The binder covered a surface of a PaaI family thioesterase from Algiphilus made up of a helix near the N terminus, a loop from the middle of the chain and part of the C-terminal tail. All structures were computed, and the effect of each sequence change was inferred from those predictions rather than measured.

Target sequence: MTDNPYQTMAQRFLEAIPHNQALGIALVDLQRGRARCRLPGKPALQGDPERGLYFPSVLLTLADAASGVAFVSALNEMVSVATLDLRIDYLRPVSVAEALVVDAHCYRCSGDVGFVQCDIHAEDAGAHAARVTASFMRRATRPGAAR

Starting binder, an 89-residue minibinder: PSAEEARRDLEELLALLRELRALFRRGGGRLDEREIEEPFRKLRAIARRNAGNEFIRQMAQIIVMFAEEQLMTEKIFDEMEGFLKKELA

In silico complex, binder last:
Amino acid sequence: MTDNPYQTMAQRFLEAIPHNQALGIALVDLQRGRARCRLPGKPALQGDPERGLYFPSVLLTLADAASGVAFVSALNEMVSVATLDLRIDYLRPVSVAEALVVDAHCYRCSGDVGFVQCDIHAEDAGAHAARVTASFMRRATRPGAAR
Amino acid sequence: PSAEEARRDLEELLALLRELRALFRRGGGRLDEREIEEPFRKLRAIARRNAGNEFIRQMAQIIVMFAEEQLMTEKIFDEMEGFLKKELA
């Protein structure tokens, strides 16, 4: 069924942001408070051409995108959010020959703030590439909306 | 809200989306902040009075977010209209 407007629009949001578009981040699954994204591997994403390993900032970008979507889906609203804090533990380097899969879970929403755990794995090997903890704030209505 | 009120709000969502689309086209693919102020007020009001109708609330919020962030495209307008028309059918 293609009649889930929330997931469809979340995918369009990810595709429309030029930074995400350049990376090729795809939303694979979205449930309330949980998002799975996939990043296909490609040579342009390597930070070490001799070893063919993902540049660490690629993992950070992937985690930030998936975690933000997970938080938005937990709010039962469609609103813009901002990253307050994001800590990433790089556990294992991964070759760009492998796709990355990120699973994000918003495990606590408190008012306008959400707390997200996120894990990144190599798709085929299953290697645990990174563990992420993050917090997000829903953005206020655009500045000046009260006027 | 009654089923009749919800249908009326769905019709208003579609009308507001089409209004935004017309503004988008006149603006050369961008939405002018002054011109979207009243449509946004109406969309946010629809979302508030439909707290218990997930589809209407989410669609109203989605339209506001995409327009506010300047993420609208003709394809996205088509998809949003499609969702609303299907619900009204």

The binder initially set its third and fourth helices against the largely nonpolar face formed by target Pro5, Tyr6, Met9 and Phe13, with target Arg12 alongside. Its third helix also reached the target loop from Asn76 to Ser80, and its second lay near the tail at target Arg142. Each step was compared with the reference, meaning the best design up to that point.

The first step combined L71V and K75R, and predicted affinity improved over the starting design. Val71, in a binder loop, touched target Phe13 and Ala16 as leucine had, while Arg75 kept a positive charge near target Arg12. Binder Glu69 gained contact with target Phe13, and binder Gln61 stopped resting against target Met78. The smaller valine may have let its neighbours settle around the target ring, but neither substitution could be credited alone. Both were carried forward.

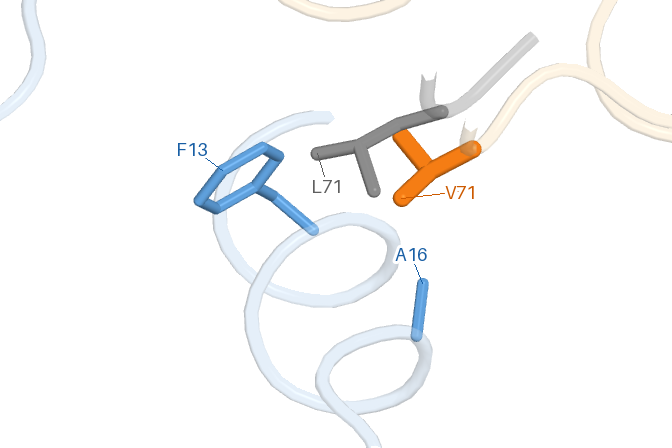
L71V beside target Phe13 and Ala16, with the old side chain in gray, the new one in orange and target residues in blue, as in all close-ups. In every panel, a dashed line is a polar contact in that particular model; the text follows the consensus of the predictions, so the two can differ.

With F66S, the modelled association deteriorated sharply. Phe66, on the binder's third helix, had spanned target Met9, Arg12 and Phe13, whereas the serine variant could not be placed reliably on the target. A small polar side chain probably left this broad, mostly nonpolar patch uncovered.

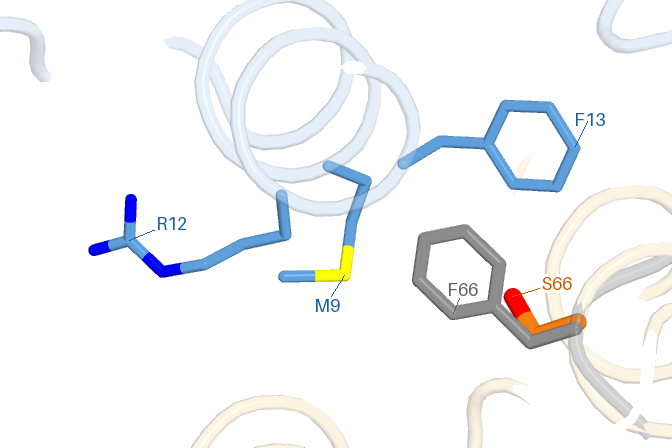
F66S with target Met9, Arg12 and Phe13, the variant laid onto the earlier design's pose.

The R75H variant was expected to bind more weakly than the reference. Histidine, on the fourth helix, only grazed target Arg12, and binder Gln58 lost a hydrogen bond to target Asn76. Binder Glu33 gained a salt bridge to target Arg142, and binder Gln61 regained contact with target Met78. Removing an apparent charge repulsion therefore did not help, for reasons the contacts left unclear, and Arg75 stayed.

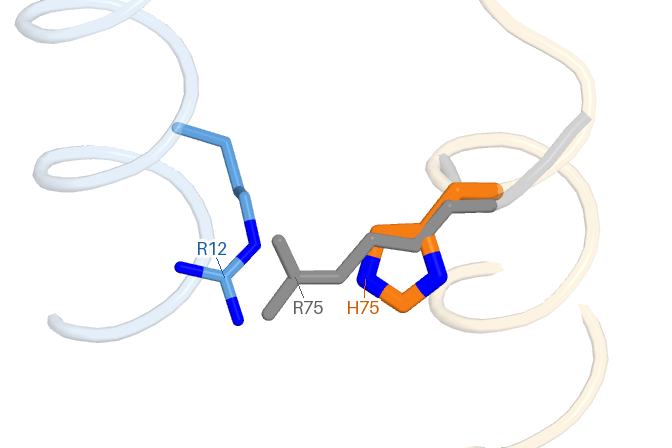
R75H next to target Arg12.

Carrying M80P and F83I, the binder was predicted to be far weaker than the reference. On its fourth helix, Met80 had lain against target Met9 and Phe83 against target Pro5 and Thr8, but the variant had no dependable bound arrangement. Proline lacks the amide hydrogen needed within a helix, and isoleucine offers less surface than phenylalanine, so either could have been responsible.

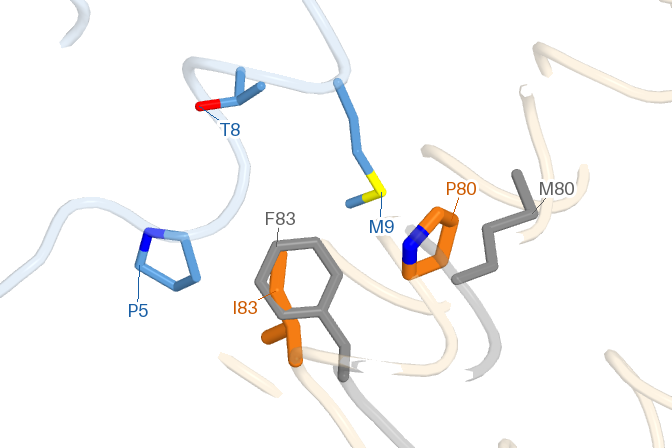
F83I and M80P with target Pro5, Thr8 and Met9.

Q58H raised the computed affinity above that of the reference. Gln58, on the third helix, had touched target Tyr6 and hydrogen-bonded to target Asn76. Histidine kept both interactions, added a hydrogen bond to the Asn76 backbone and lay against target Asn76 and Met78. Binder Gln61 also recovered its contact with target Met78, and binder Lys86 formed a salt bridge with target Asp3. A flat ring bearing polar nitrogens seemed well suited to this junction of an aromatic residue and a polar loop, and His58 joined the reference.

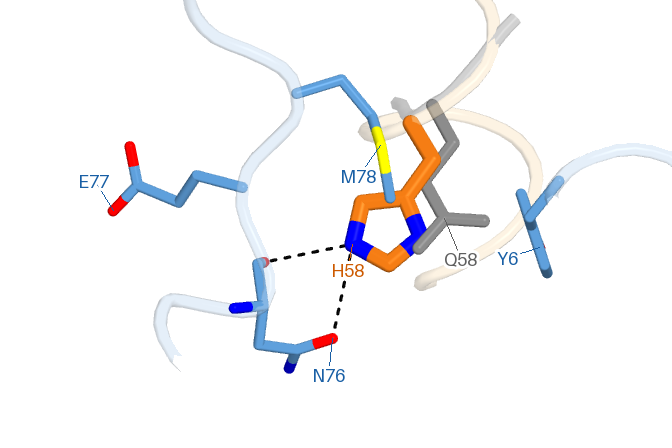
Q58H among target Tyr6, Asn76, Glu77 and Met78.

With F66I, the predicted association became much poorer. Where phenylalanine had covered target Met9, Arg12 and Phe13, isoleucine made only a glancing contact with Met9. Binder Met65 also lost target Phe13, although binder Arg75 came to rest against target Arg12. Hydrophobicity alone was evidently insufficient, and the reach and flat face of the ring probably mattered.

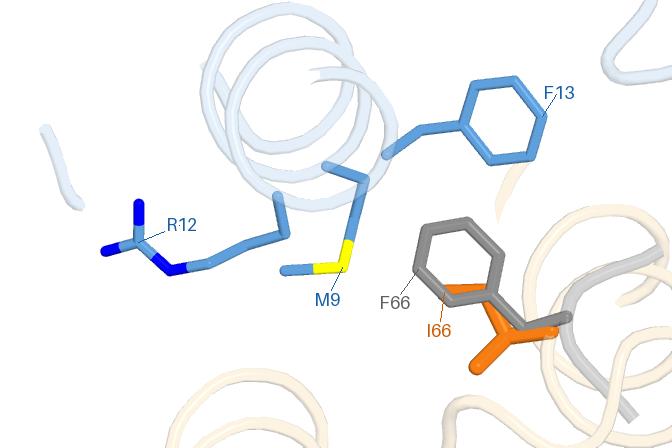
F66I with target Met9, Arg12 and Phe13.

The F66D variant was likewise expected to bind far more weakly than the reference, and its position on the target was uncertain. Aspartate might in principle have paired with target Arg12, but it could not replace the ring's contacts with target Met9 and Phe13, and burying a carboxylate beside them would be costly.

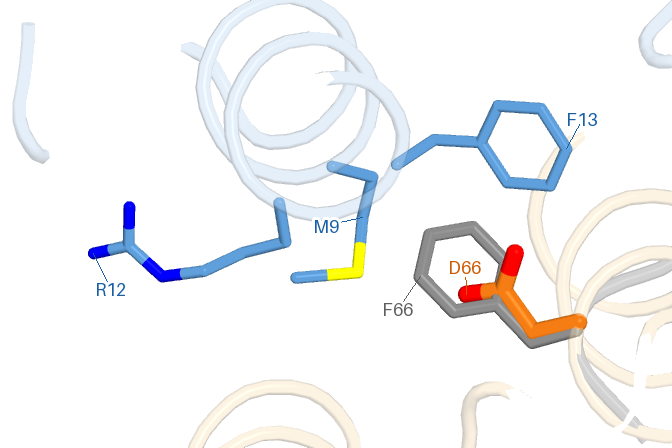
F66D with target Met9, Arg12 and Phe13, the variant superposed on the earlier design's pose.

Carrying M80L, the binder was probably stronger than the reference, according to the prediction. Leucine touched target Met9 just as methionine had, while binder Phe83 gained contact with Met9 and binder Glu79 lost it. The branched, less flexible side chain may have organised a better nonpolar enclosure for this target residue. Leu80 was retained.

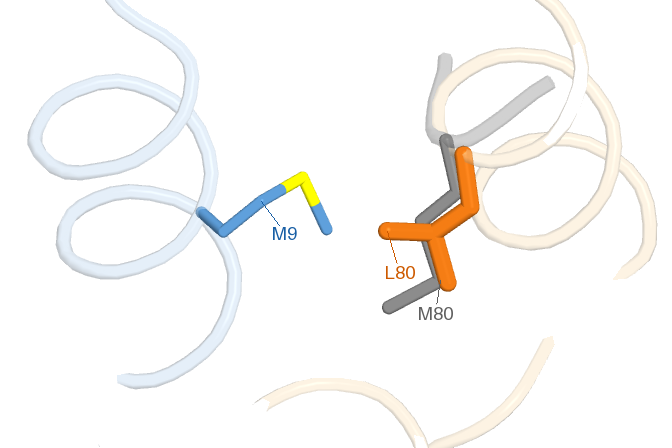
M80L against target Met9.

E69D greatly diminished predicted affinity relative to the reference. Aspartate, on the third helix, preserved both the contact with target Phe13 and the hydrogen bond to target Ser80, but the binder as a whole shifted. With a side chain one methylene shorter, these interactions may have been attainable only at the expense of the fit elsewhere.

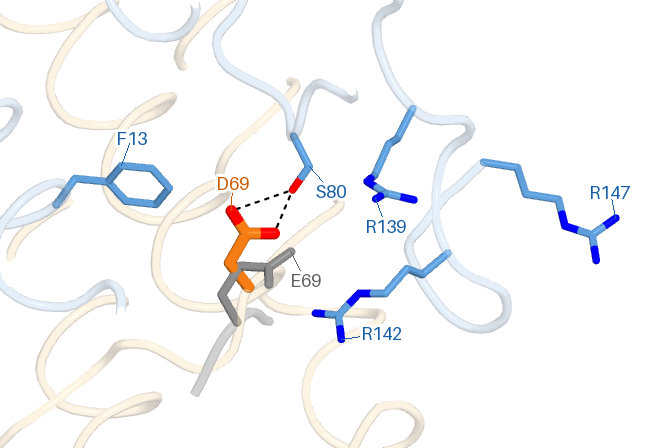
E69D with target Phe13, Ser80, Arg139, Arg142 and Arg147.

With E33D, the modelled association seemed to hold. Glu33, on the second helix, had no persistent target contact in the reference, and aspartate merely brushed target Ala146 and Arg147. Side-chain length apparently mattered little at this peripheral site, and the reference was unchanged.

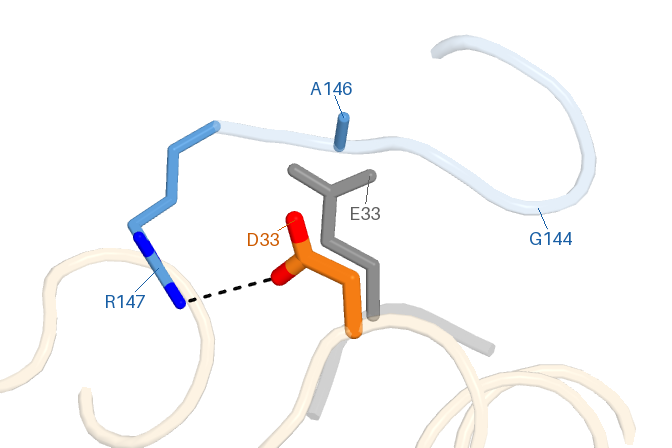
E33D near target Gly144, Ala146 and Arg147.

The E37D variant was expected to bind on a par with the reference. Shortening this second-helix residue removed its contact with target Gly144, while binder Arg41 came to lie against target Arg147. Such contacts with the tail seemed minor or interchangeable, and the substitution was not adopted.

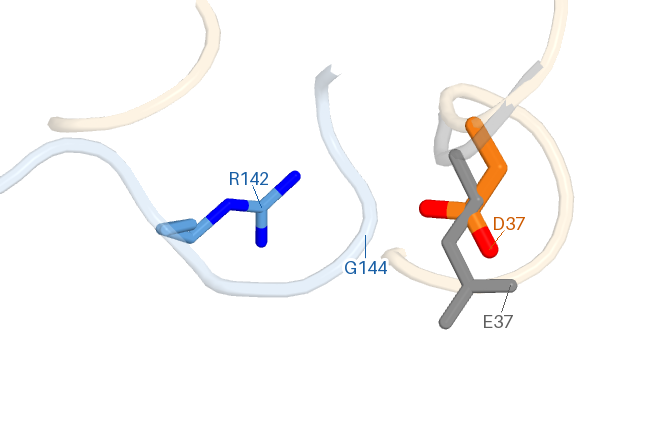
E37D near target Arg142 and Gly144.

Carrying I62F, the binder was computed to be much weaker than the reference. Ile62, on the third helix, had sat against target Met9 and Met78, and phenylalanine reached target Tyr6 as well. However, binder Phe83 lost target Met9 and binder Glu79 regained it, reversing the rearrangement seen with M80L. The larger ring probably crowded a space that isoleucine already filled, so touching more of the target brought no benefit.

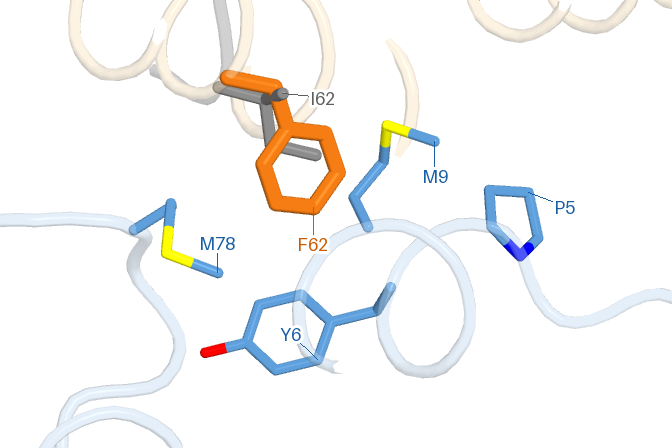
I62F among target Pro5, Tyr6, Met9 and Met78.

F66P together with R75H lowered predicted affinity far below that of the reference, and no trustworthy bound structure emerged. Proline removed the ring covering target Met9, Arg12 and Phe13 and may have distorted the third helix, while histidine replaced the arginine near Arg12. Both positions had already proved sensitive on their own, and their shares of this loss could not be separated.

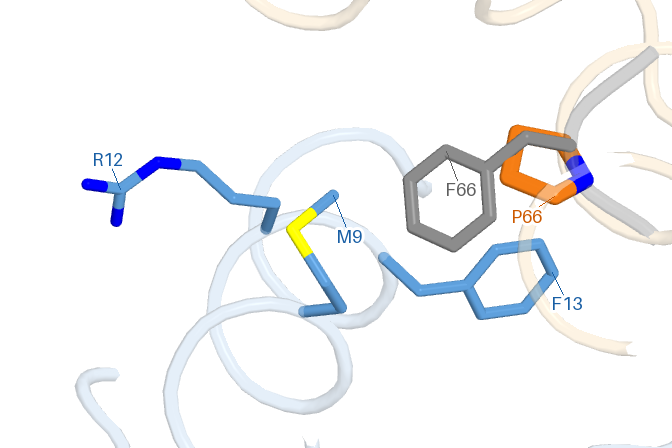
F66P with target Met9, Arg12 and Phe13, the variant overlaid on the earlier design's pose.

With V71L and L80M, which restored two starting residues, the computed association deteriorated markedly. Binder Leu71 still touched target Phe13 and Ala16, and binder Met80 still touched target Met9. Binder Glu69, however, lost Phe13, and binder Glu79 returned to Met9. The earlier gain from M80L alone suggested that position 80 explained part of the loss. A contribution from position 71 was plausible but was not isolated.

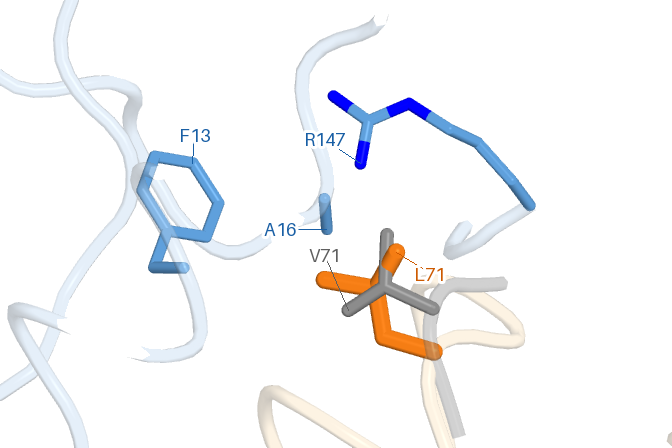
V71L with target Phe13, Ala16 and Arg147.

The E33P variant was predicted to bind more weakly than the reference. Neither glutamate nor proline held a lasting target contact, yet binder Phe55 lost target Pro5 and binder Met65 lost target Met78, which binder His58 now touched. Since aspartate had been tolerated here, proline may have acted indirectly, by constraining the backbone of the second helix.

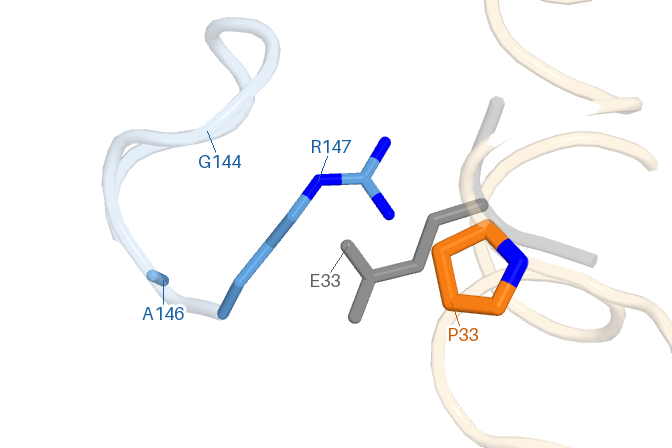
E33P near target Gly144, Ala146 and Arg147.

Carrying R44E and M65L, the binder was no different from the reference in expected strength. On the second helix, Glu44 gave up the contact and backbone hydrogen bond that arginine had made with target Arg142. On the third, Leu65 kept target Phe13 and Val79 but exchanged target Met78 for Ser80. Binder Glu69 lost its hydrogen bond to target Ser80, while binder Arg57 gained a salt bridge to target Glu77. The substitutions may have been individually neutral or may have offset each other, and neither was kept.

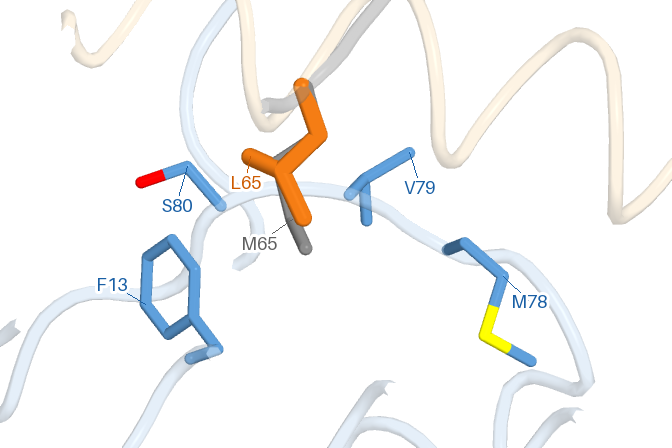
M65L with target Phe13, Met78, Val79 and Ser80.

E79I sharply reduced predicted affinity from that of the reference. Glu79, on the fourth helix, had lain along target Arg12 and formed a salt bridge with it, whereas the isoleucine variant could not be docked with any certainty. Loss of the countercharge was the likely cause, particularly with binder Arg75 also close to Arg12.

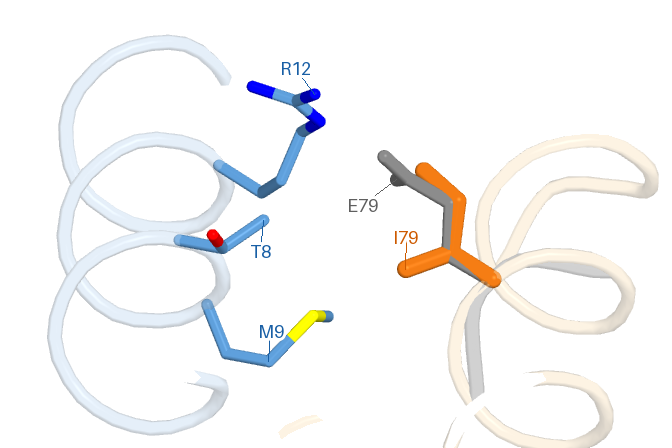
E79I with target Thr8, Met9 and Arg12, the variant laid onto the earlier design's pose.

The best design overall was the one obtained with M80L, which carried Q58H, L71V, K75R and M80L. Its interface was modelled with confidence, and it was predicted to bind far better than the starting design.

Final binder sequence: PSAEEARRDLEELLALLRELRALFRRGGGRLDEREIEEPFRKLRAIARRNAGNEFIRHMAQIIVMFAEEQVMTERIFDELEGFLKKELA

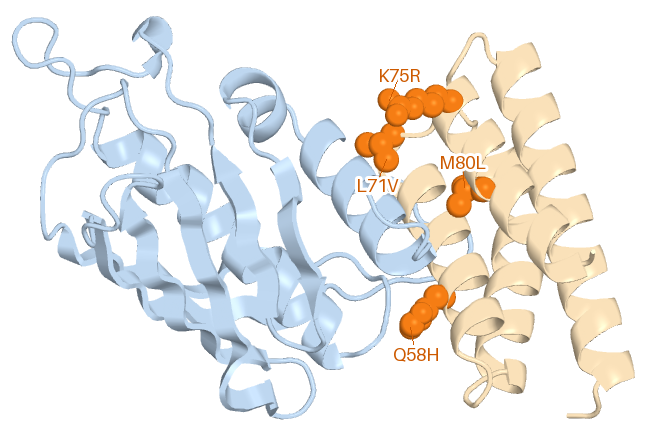
The whole final complex, with the target in pale blue, the binder in pale orange and side chains that differ from the start as orange spheres.

Taken together, the predictions favored a closely fitted nonpolar cover over target Met9 and Phe13. This called for an aromatic ring at binder position 66, isoleucine rather than a bulkier ring at 62 and leucine rather than methionine at 80, with binder Met65 and Phe83 completing the patch. Val71 accompanied the better designs, although it was never tested alone. Around this core, the predictions favored binder His58 between target Tyr6 and Asn76, the full length of binder Glu69 reaching target Ser80, and the negative charge of binder Glu79 against target Arg12. Arginine was preferred to histidine at binder position 75 despite the nearby like charge.

Facing the target's tail, binder positions 33 and 37 accepted a shorter acid without predicted gain or loss. The changes to avoid, on these predictions, were replacing Phe66 with a smaller side chain, overfilling position 62, shortening Glu69, exchanging Glu79 for a nonpolar residue and introducing proline into the binder's helices, even away from direct contact.